# Shaping a nanobody against a fungal HPt domain

The target is an HPt domain-containing protein from Puccinia graminis f. sp. tritici: MSSGIINSLIIAEIAQHGYDHLESVIRSYLSRSIPTIRELERLVETSEYERLAEEANFLKRIAASMGVTRVHVLSTSIAIQSKSNPLRHEHLQLVQQIRLLQRQNSRAEEELLHILSSRRRR

The starting binder is a nanobody of 124 residues: DVQLVESGGGLVHPGGSLRLSCAASGRTRYVRVMGWFRQAPGKDREFVAAINLRSGSSYYADSVQGRFTISRDNDKNSVYLQMNSLKPEDTAVYYCAALLTTTGTRDEIRYLYWGRGTQVTVSS

Modelled complex:
């Protein structure tokens, strides 16, 4: 059923409201998640951890609602670690988690766009 | 969050030229590529040209290579499509689109923001 990247039950629920609705929700997720992850990358580089936690919490919420499971898990972890006032080695771990987060969201993008293309009326 | 407005469309005779403009506004700092697509009546929308906003690298469909030139003006958040040697088969609605990544520049479905389009008609 699920690939572990996208919760197929959530996608099916959204899709019951039609292709235009599914497309709108997916495009909304991508248009918000991609800039948010770029902002996380910038904020960790400048050690702005309070803002990092805020942006990670935002990503957590939209990933949960879209069923983007790995992004949801990683953004939750990043938000928690950011609030702990990280030391140098914890900072490096945050950098690595944000890199992994970007890769997982890119995989989610591919899967979400595939869903759109496979369901498009011809 | 990104709004795209095309202009410069119109009616032109075969062999003529037109210059299309696309102005971007809103959260433009995340846009990596801007491109042009077109849709002729009864046909699927097709890739025309794209430009990487940082590097200036440009990409063209085979059908327009050598006739069309895409360019950018980052200070005005705008891209332009200079269309020369126009043919009746270039008749279409031309859409500006924005891509947040640098991969899949020819792939319509990856473009997240779209303008309303501008009509180009090439007719005798």
């Amino acid at each position: 059923m699920s690939s572990g990247i996208i919760n197929s039950l959530i996608i099916a629920e959204i899709a019951q409201h039609g292709y235009d609705h599914l497309e709108s929700v997916i495009r909304s997720y991508l248009s918000r998640s991609i800039p948010t992850i770029r902002e996380l990358e910038r904020l960790v580089e400048t050690s702005e951890y309070e803002r990092l936690a805020e942006e990670a919490n935002f990503l957590k919420r939209i990933a949960a609602s879209m069923g983007v499971t790995r992004v949801h898990v990683l953004s939750t972890s990043i938000a928690i670690q950011s609030k702990s006032n990280p030391l140098r080695h914890e900072h490096l771990q945050l950098v690595q988690q944000i890199r992994l987060l970007q890769r997982q969201n890119s995989r989610a993008e591919e899967e979400l766009l595939h869903i759109l293309s496979s369901r498009r009326r011809r | 969050d990104v709004q795209l407005v095309e202009s410069g469309g119109g009616l032109v005779h075969p062999g003529g030229s037109l210059r299309l403009s696309c102005a971007a506004s809103g959260r433009t700092r995340y846009v990596r590529v801007m491109g042009w697509f077109r849709q002729a009546p009864g046909k699927d929308r097709e890739f025309v040209a794209a430009i990487n906003l940082r590097s200036g690298s440009s990409y063209y469909a085979d059908s327009v290579q050598g006739r069309f030139t895409i360019s950018r003006d980052n200070d005005k958040n705008s891209v332009y499509l200079q269309m020369n040697s126009l043919k009746p088969e270039d008749t279409a609605v031309y859409y500006c689109a924005a891509l947040l990544t640098t991969t899949g520049t020819r792939d319509e479905i990856r473009y997240l923001y779209w303008g309303r389009g501008t009509q180009v008609t090439v007719s005798s």

Residues are numbered sequentially along each chain, not by an antibody scheme. All structures and shifts in binding are computed predictions, unconfirmed by experiment.

The site lies on the target's helices. One stretch presents R27, L30, S31, I34, P35 and R38, and another presents E109, E110, L113, L116 and R120, so nonpolar patches alternate with charges. The binder's CDR3 loop spans both stretches, while CDR1 sits beside target P35, R38 and E39. Each round mutates the incumbent, the best design so far.

## CDR3 and the target's glutamates

What happens when the binder takes R to K at position 32, I to V at position 109 and R to D at position 110?

The design ranks lower and is set aside. Originally, binder R32 lies against target R38, binder I109 touches target L116 and S117, and binder R110 forms salt bridges with target E109 and E110. The variant cannot be placed reliably. Aspartate may repel those glutamates, but no mutation is isolated.

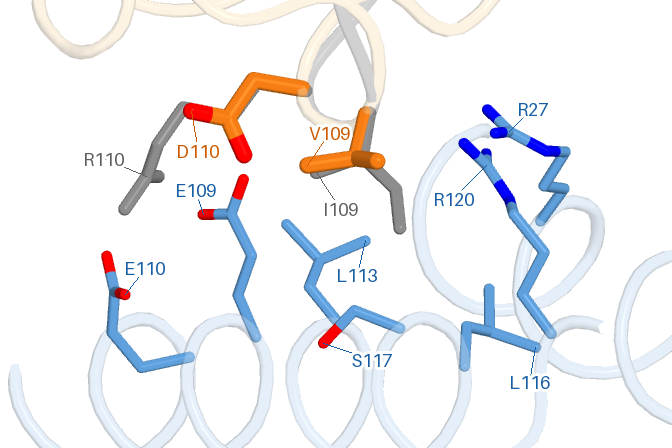
I to V at position 109 and R to D at position 110 are overlaid on the earlier pose near target E109, E110 and L116, with old side chains gray, new ones orange and target residues blue. Throughout, dashed lines are the polar contacts of just the one model drawn; a bond that most other predictions lack is treated as absent in the text.

How does T to R at position 101 fare?

It ranks higher and becomes the incumbent. The CDR3 threonine only grazes target R38 and E109, whereas arginine forms a salt bridge with E109 and a hydrogen bond to target S106. Its reach and charge plausibly outweigh the nearby positive R38. Elsewhere, binder E108 gains a salt bridge with target R120, and binder R110 loses its bridge to target E109.

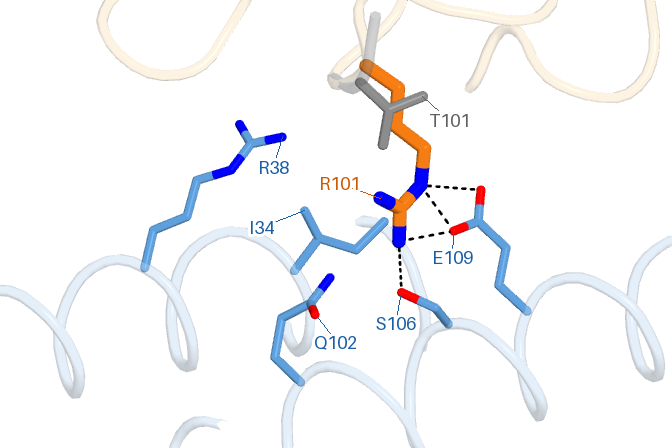
T to R at position 101 is shown with target R38, S106 and E109.

## Around target I34 and P35

Where does a design land with L to P at position 100, R to K at position 110 and Y to Q at position 113?

It ranks far lower, with no dependable model of the complex. In the incumbent's CDR3, L100 rests on target I34 and P35 and makes a backbone hydrogen bond to target R38. Binder R110 meets target E110 and L113, and binder Y113 meets target S31. Proline could distort the loop, though any of the three mutations may contribute.

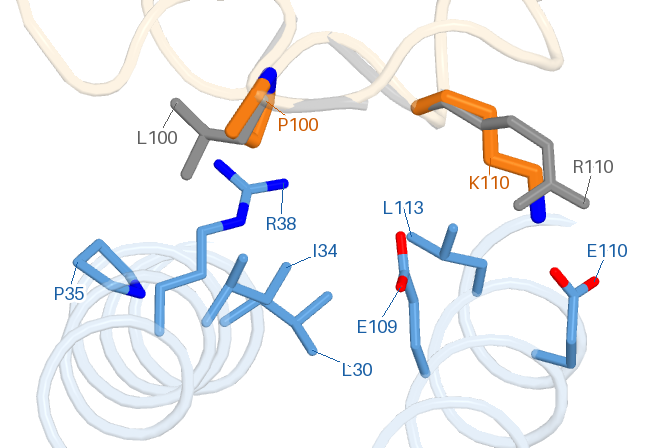
L to P at position 100 and R to K at position 110 are overlaid on the earlier pose near target I34, P35 and E110.

What about L to Y at position 100, I to P at position 109 and R to Q at position 110?

This round also ranks far lower, and its binding geometry is uncertain. Besides altering binder L100, it replaces I109, which touches target L116 and hydrogen-bonds through the backbone to target R27, and removes the charge that pairs with target E110. Added bulk, a constrained backbone and lost charge are all possible causes.

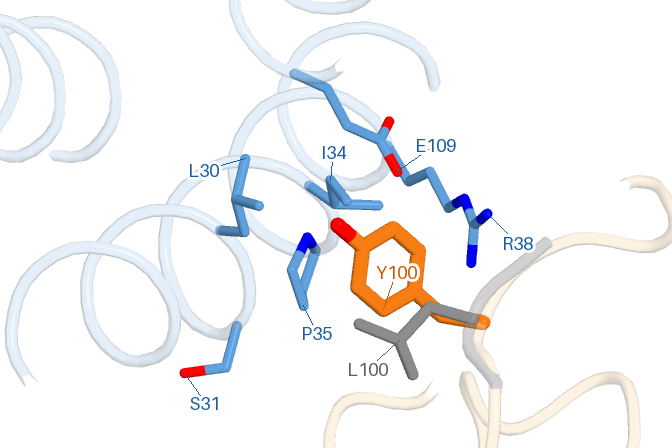
L to Y at position 100 is overlaid on the earlier pose beside target I34, P35 and R38.

What does L to N at position 100 do alone?

The design ranks far lower and has no trustworthy placement. Asparagine is close to leucine in size but polar, so it probably suits the nonpolar surface of target I34 and P35 poorly. Here the loss traces to one position.

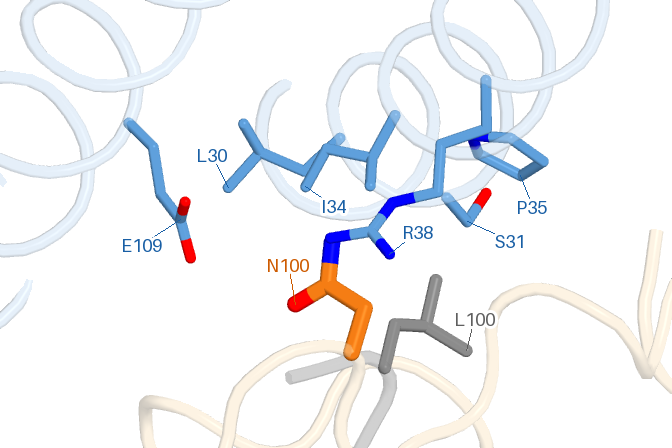
L to N at position 100 is shown with target I34, P35 and R38.

How do Y to W at position 30, R to N at position 110 and Y to Q at position 113 fare together?

They rank far lower, leaving the new contacts unresolved. The incumbent's Y30, in CDR1, lies against target P35 and R38, with a backbone hydrogen bond to R38 and another hydrogen bond to target E39. Tryptophan lacks tyrosine's hydroxyl, but disturbed CDR3 contacts with target E110 and S31 could matter as much.

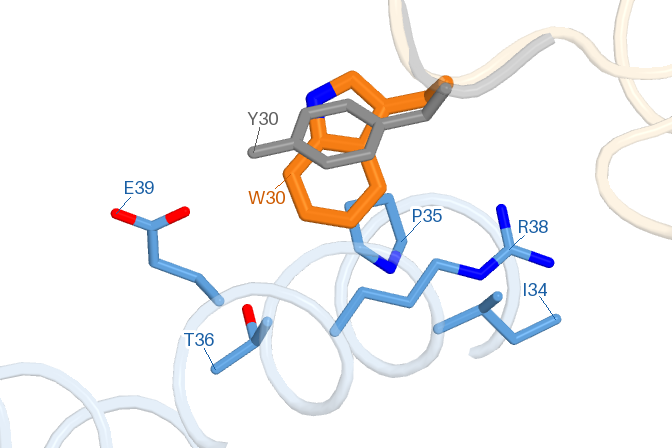
Y to W at position 30 is overlaid on the earlier pose near target P35, R38 and E39.

## The edge at target L116

What follows from S to T at position 58, T to V at position 105 and I to V at position 109?

The variant ranks lower. Binder positions 58, in CDR2, and 105, in CDR3, make no lasting target contact before or after. Binder V109 keeps isoleucine's contacts with target R27 and L116. The smaller side chain might cover L116 less well, but the contacts do not explain the drop.

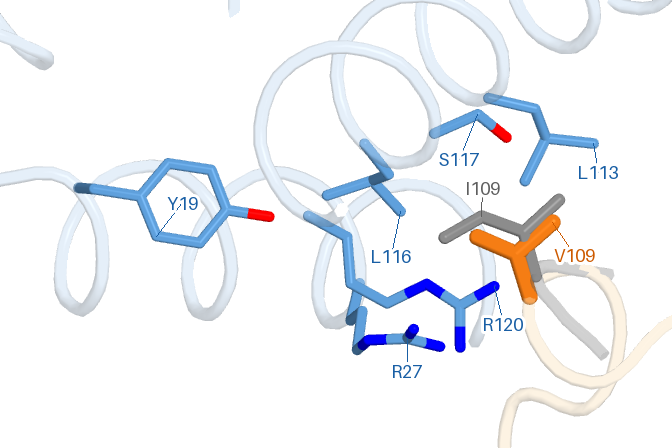
I to V at position 109 is shown with target R27, L116 and S117.

## CDR1 and target R38

What is the effect of R to E at position 32?

The design ranks higher and takes over as incumbent, carrying R101 along. Binder R32 holds a positive charge near target R38, whereas glutamate forms a salt bridge with it. Turning repulsion into attraction is the likely reason.

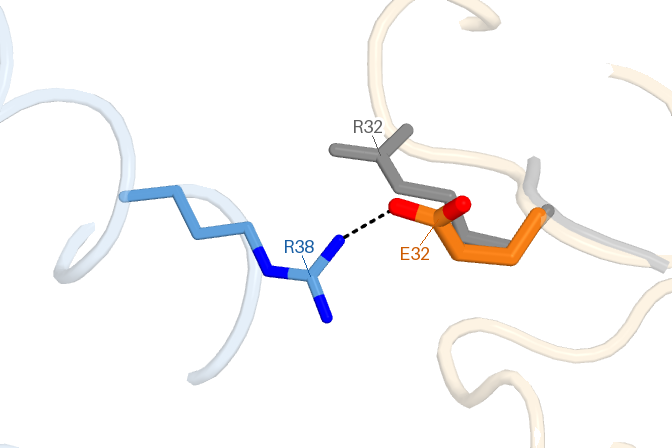
R to E at position 32 is shown with target R38.

How does the binder respond to Y to E at position 30, T to I at position 103 and E to D at position 108?

It ranks far lower and cannot be positioned with confidence. The mutations remove the ring lying on target P35 and shorten the CDR3 side chain that reaches target R120. Binder T103 has no stable target contact to lose. This round cannot separate their effects.

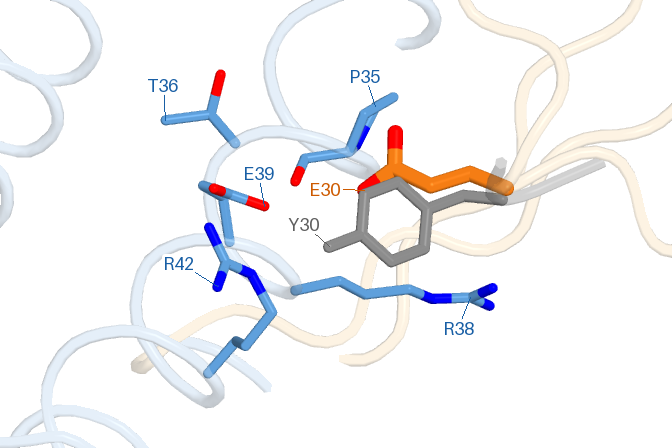
Y to E at position 30 is overlaid on the earlier pose near target P35, R38 and E39.

And if Y to E at position 30 and E to D at position 108 come with L to A at position 99?

Again the result ranks far lower, without a reliable complex. Binder L99 has no consistent target contact, though it might support CDR3 from within. The two mutations shared with the previous round are natural suspects.

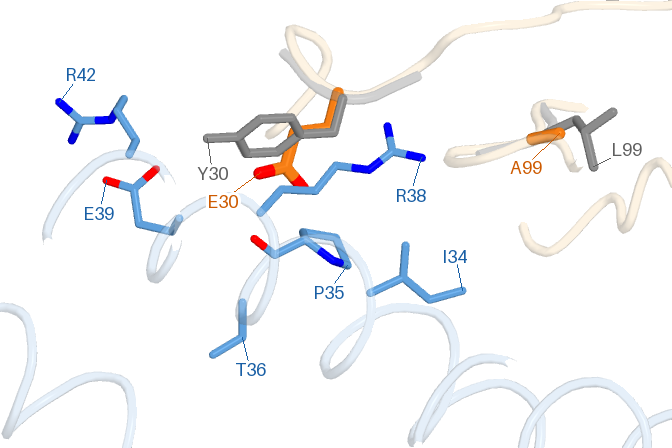
Y to E at position 30 and L to A at position 99 are overlaid on the earlier pose near target I34, P35 and R38.

Where does Y to E at position 30 rank by itself?

It ranks far lower, and its contacts cannot be read reliably. In this incumbent, losing tyrosine's contacts with target P35, R38 and E39 may cost more than a second negative charge near R38 can repay.

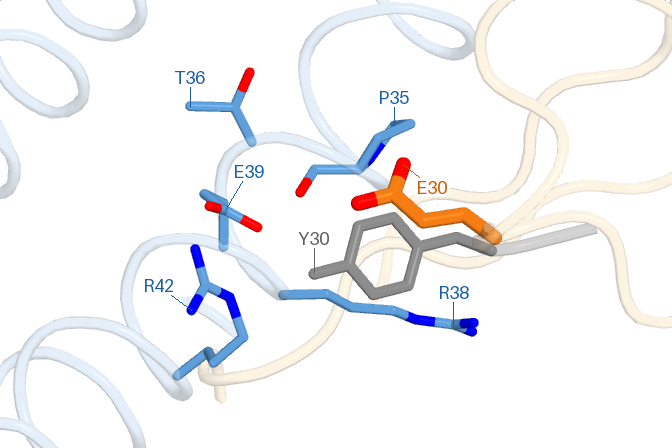
Y to E at position 30 is overlaid on the earlier pose beside target R38, E39 and R42.

## Across the loops and their margins

What comes of L to I at position 100, R to W at position 101 and L to T at position 112?

The combination ranks far lower, with no clear bound arrangement. The incumbent's R101 touches target I34 and bonds with target S106 and E109, and tryptophan cannot replace its salt bridge. Isoleucine may fit target I34 and P35 differently, while threonine offers less nonpolar surface where binder L112 meets target L30 and S31. Each mutation's share is unknown.

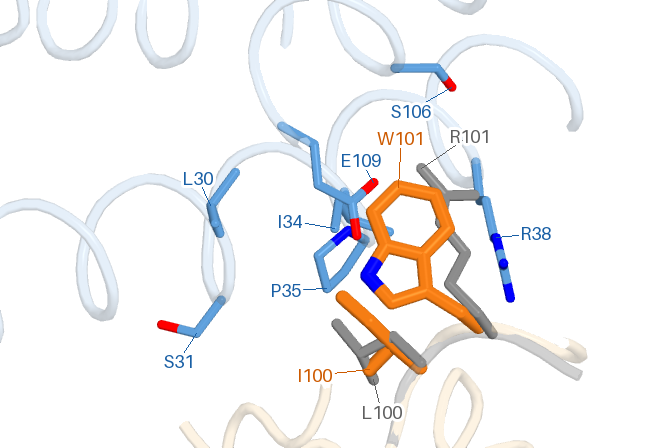
R to W at position 101 and L to I at position 100 are overlaid on the earlier pose near target I34, S106 and E109.

How does R to N at position 54 compare?

It ranks about the same, and the incumbent stays. Neither residue at this CDR2 position keeps a contact with the target, which fits the neutral result.

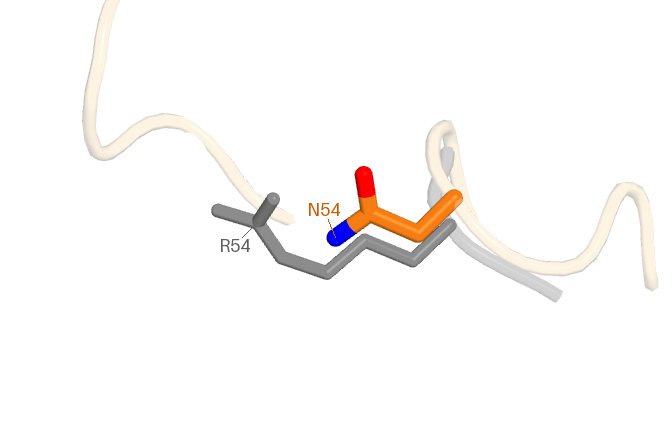
R to N at position 54 is shown with no target residue close enough to draw.

What happens with only E to D at position 108?

The design ranks far lower, and its placement is doubtful. Binder E108 forms a salt bridge with target R120. Aspartate keeps the charge but is one carbon shorter, so it may reach poorly from this version of the loop.

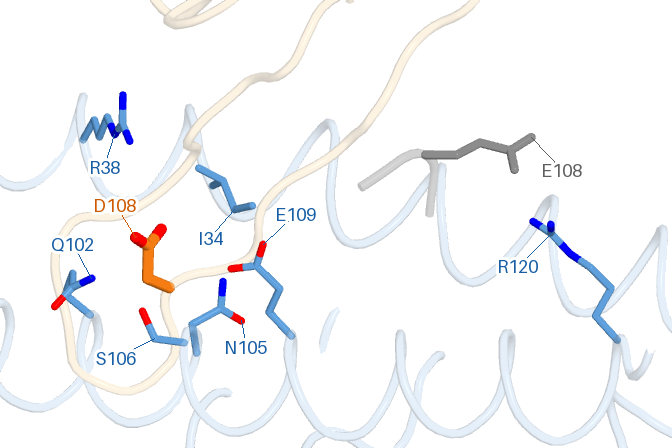
E to D at position 108 is overlaid on the earlier pose, with target S106, E109 and R120 among the residues drawn.

And with only T to I at position 103?

This variant ranks lower. Neither side chain engages the target steadily, so the contacts offer no explanation. An effect on CDR3's shape is possible.

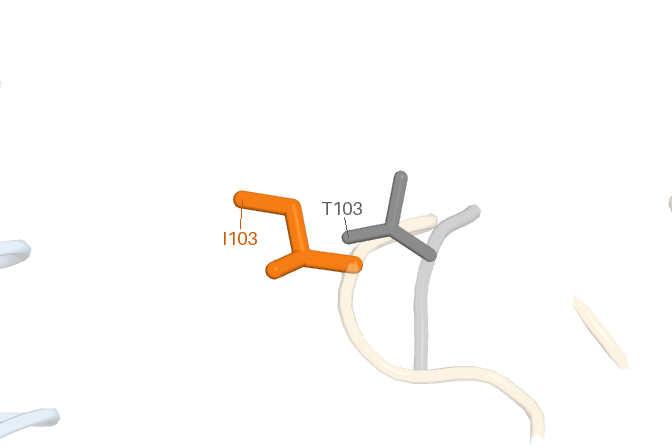
T to I at position 103 is shown with no target residue within drawing distance.

What results from Y to E at position 30, T to V at position 105 and E to D at position 108?

The design ranks higher and becomes the incumbent. Binder E30 keeps tyrosine's contact with target P35 and its backbone hydrogen bond to target R38. It loses the bond to target E39 but gains a salt bridge with R38, as binder E32 gives up its own. Binder D108 retains the bridge to target R120, and position 105 still makes no steady contact.

Both acidic mutations rank far lower alone, so their effect depends on context. Binder V105 might adjust the loop to accommodate them, but it is never tested alone and also appears in an earlier, lower-ranking variant. The contacts do not explain the reversal.

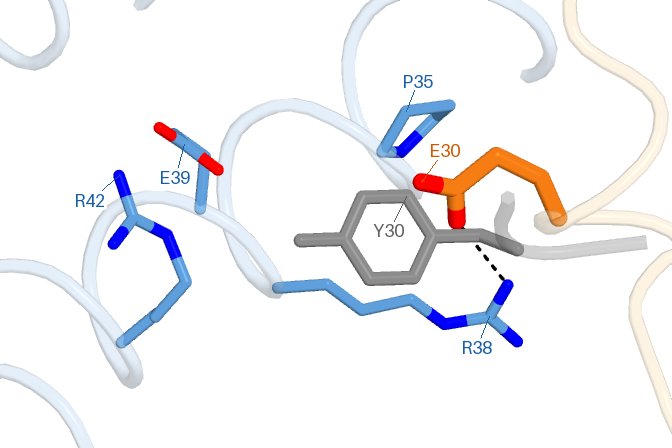
Y to E at position 30 is shown with target P35, R38 and E39.

## The whole interface

The best design overall is: DVQLVESGGGLVHPGGSLRLSCAASGRTREVEVMGWFRQAPGKDREFVAAINLRSGSSYYADSVQGRFTISRDNDKNSVYLQMNSLKPEDTAVYYCAALLRTTGVRDDIRYLYWGRGTQVTVSS

It carries E30, E32, R101, V105 and D108 and ranks far higher than the start in predicted binding. Confidence in its modelled interface is moderate.

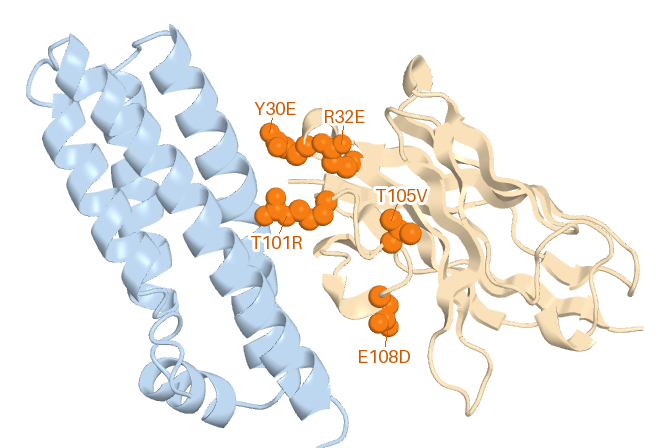
The final complex shows the target in pale blue, the binder in pale orange and side chains that differ from the start as orange spheres.

The predictions favor a nonpolar CDR3 surface, most clearly binder L100 against target I34 and P35. Binder I109 on target L116, binder L112 and Y113 around target S31, and the backbone bond from binder Y111 to target R27 persist, though none is tested alone.

Around that surface, they favor complementary charges: binder arginines at 101 and 110 facing target E109 and E110, a CDR1 glutamate at 30 or 32 facing target R38, and an acidic binder residue at 108 facing target R120.

They disfavor asparagine at binder position 100 and arginine rather than glutamate at 32. Every variant that replaces binder R110 or adds a CDR3 proline also ranks lower or far lower, always alongside other mutations. Binder E30 and D108 are favored only together with V105, so those three are best kept as a set.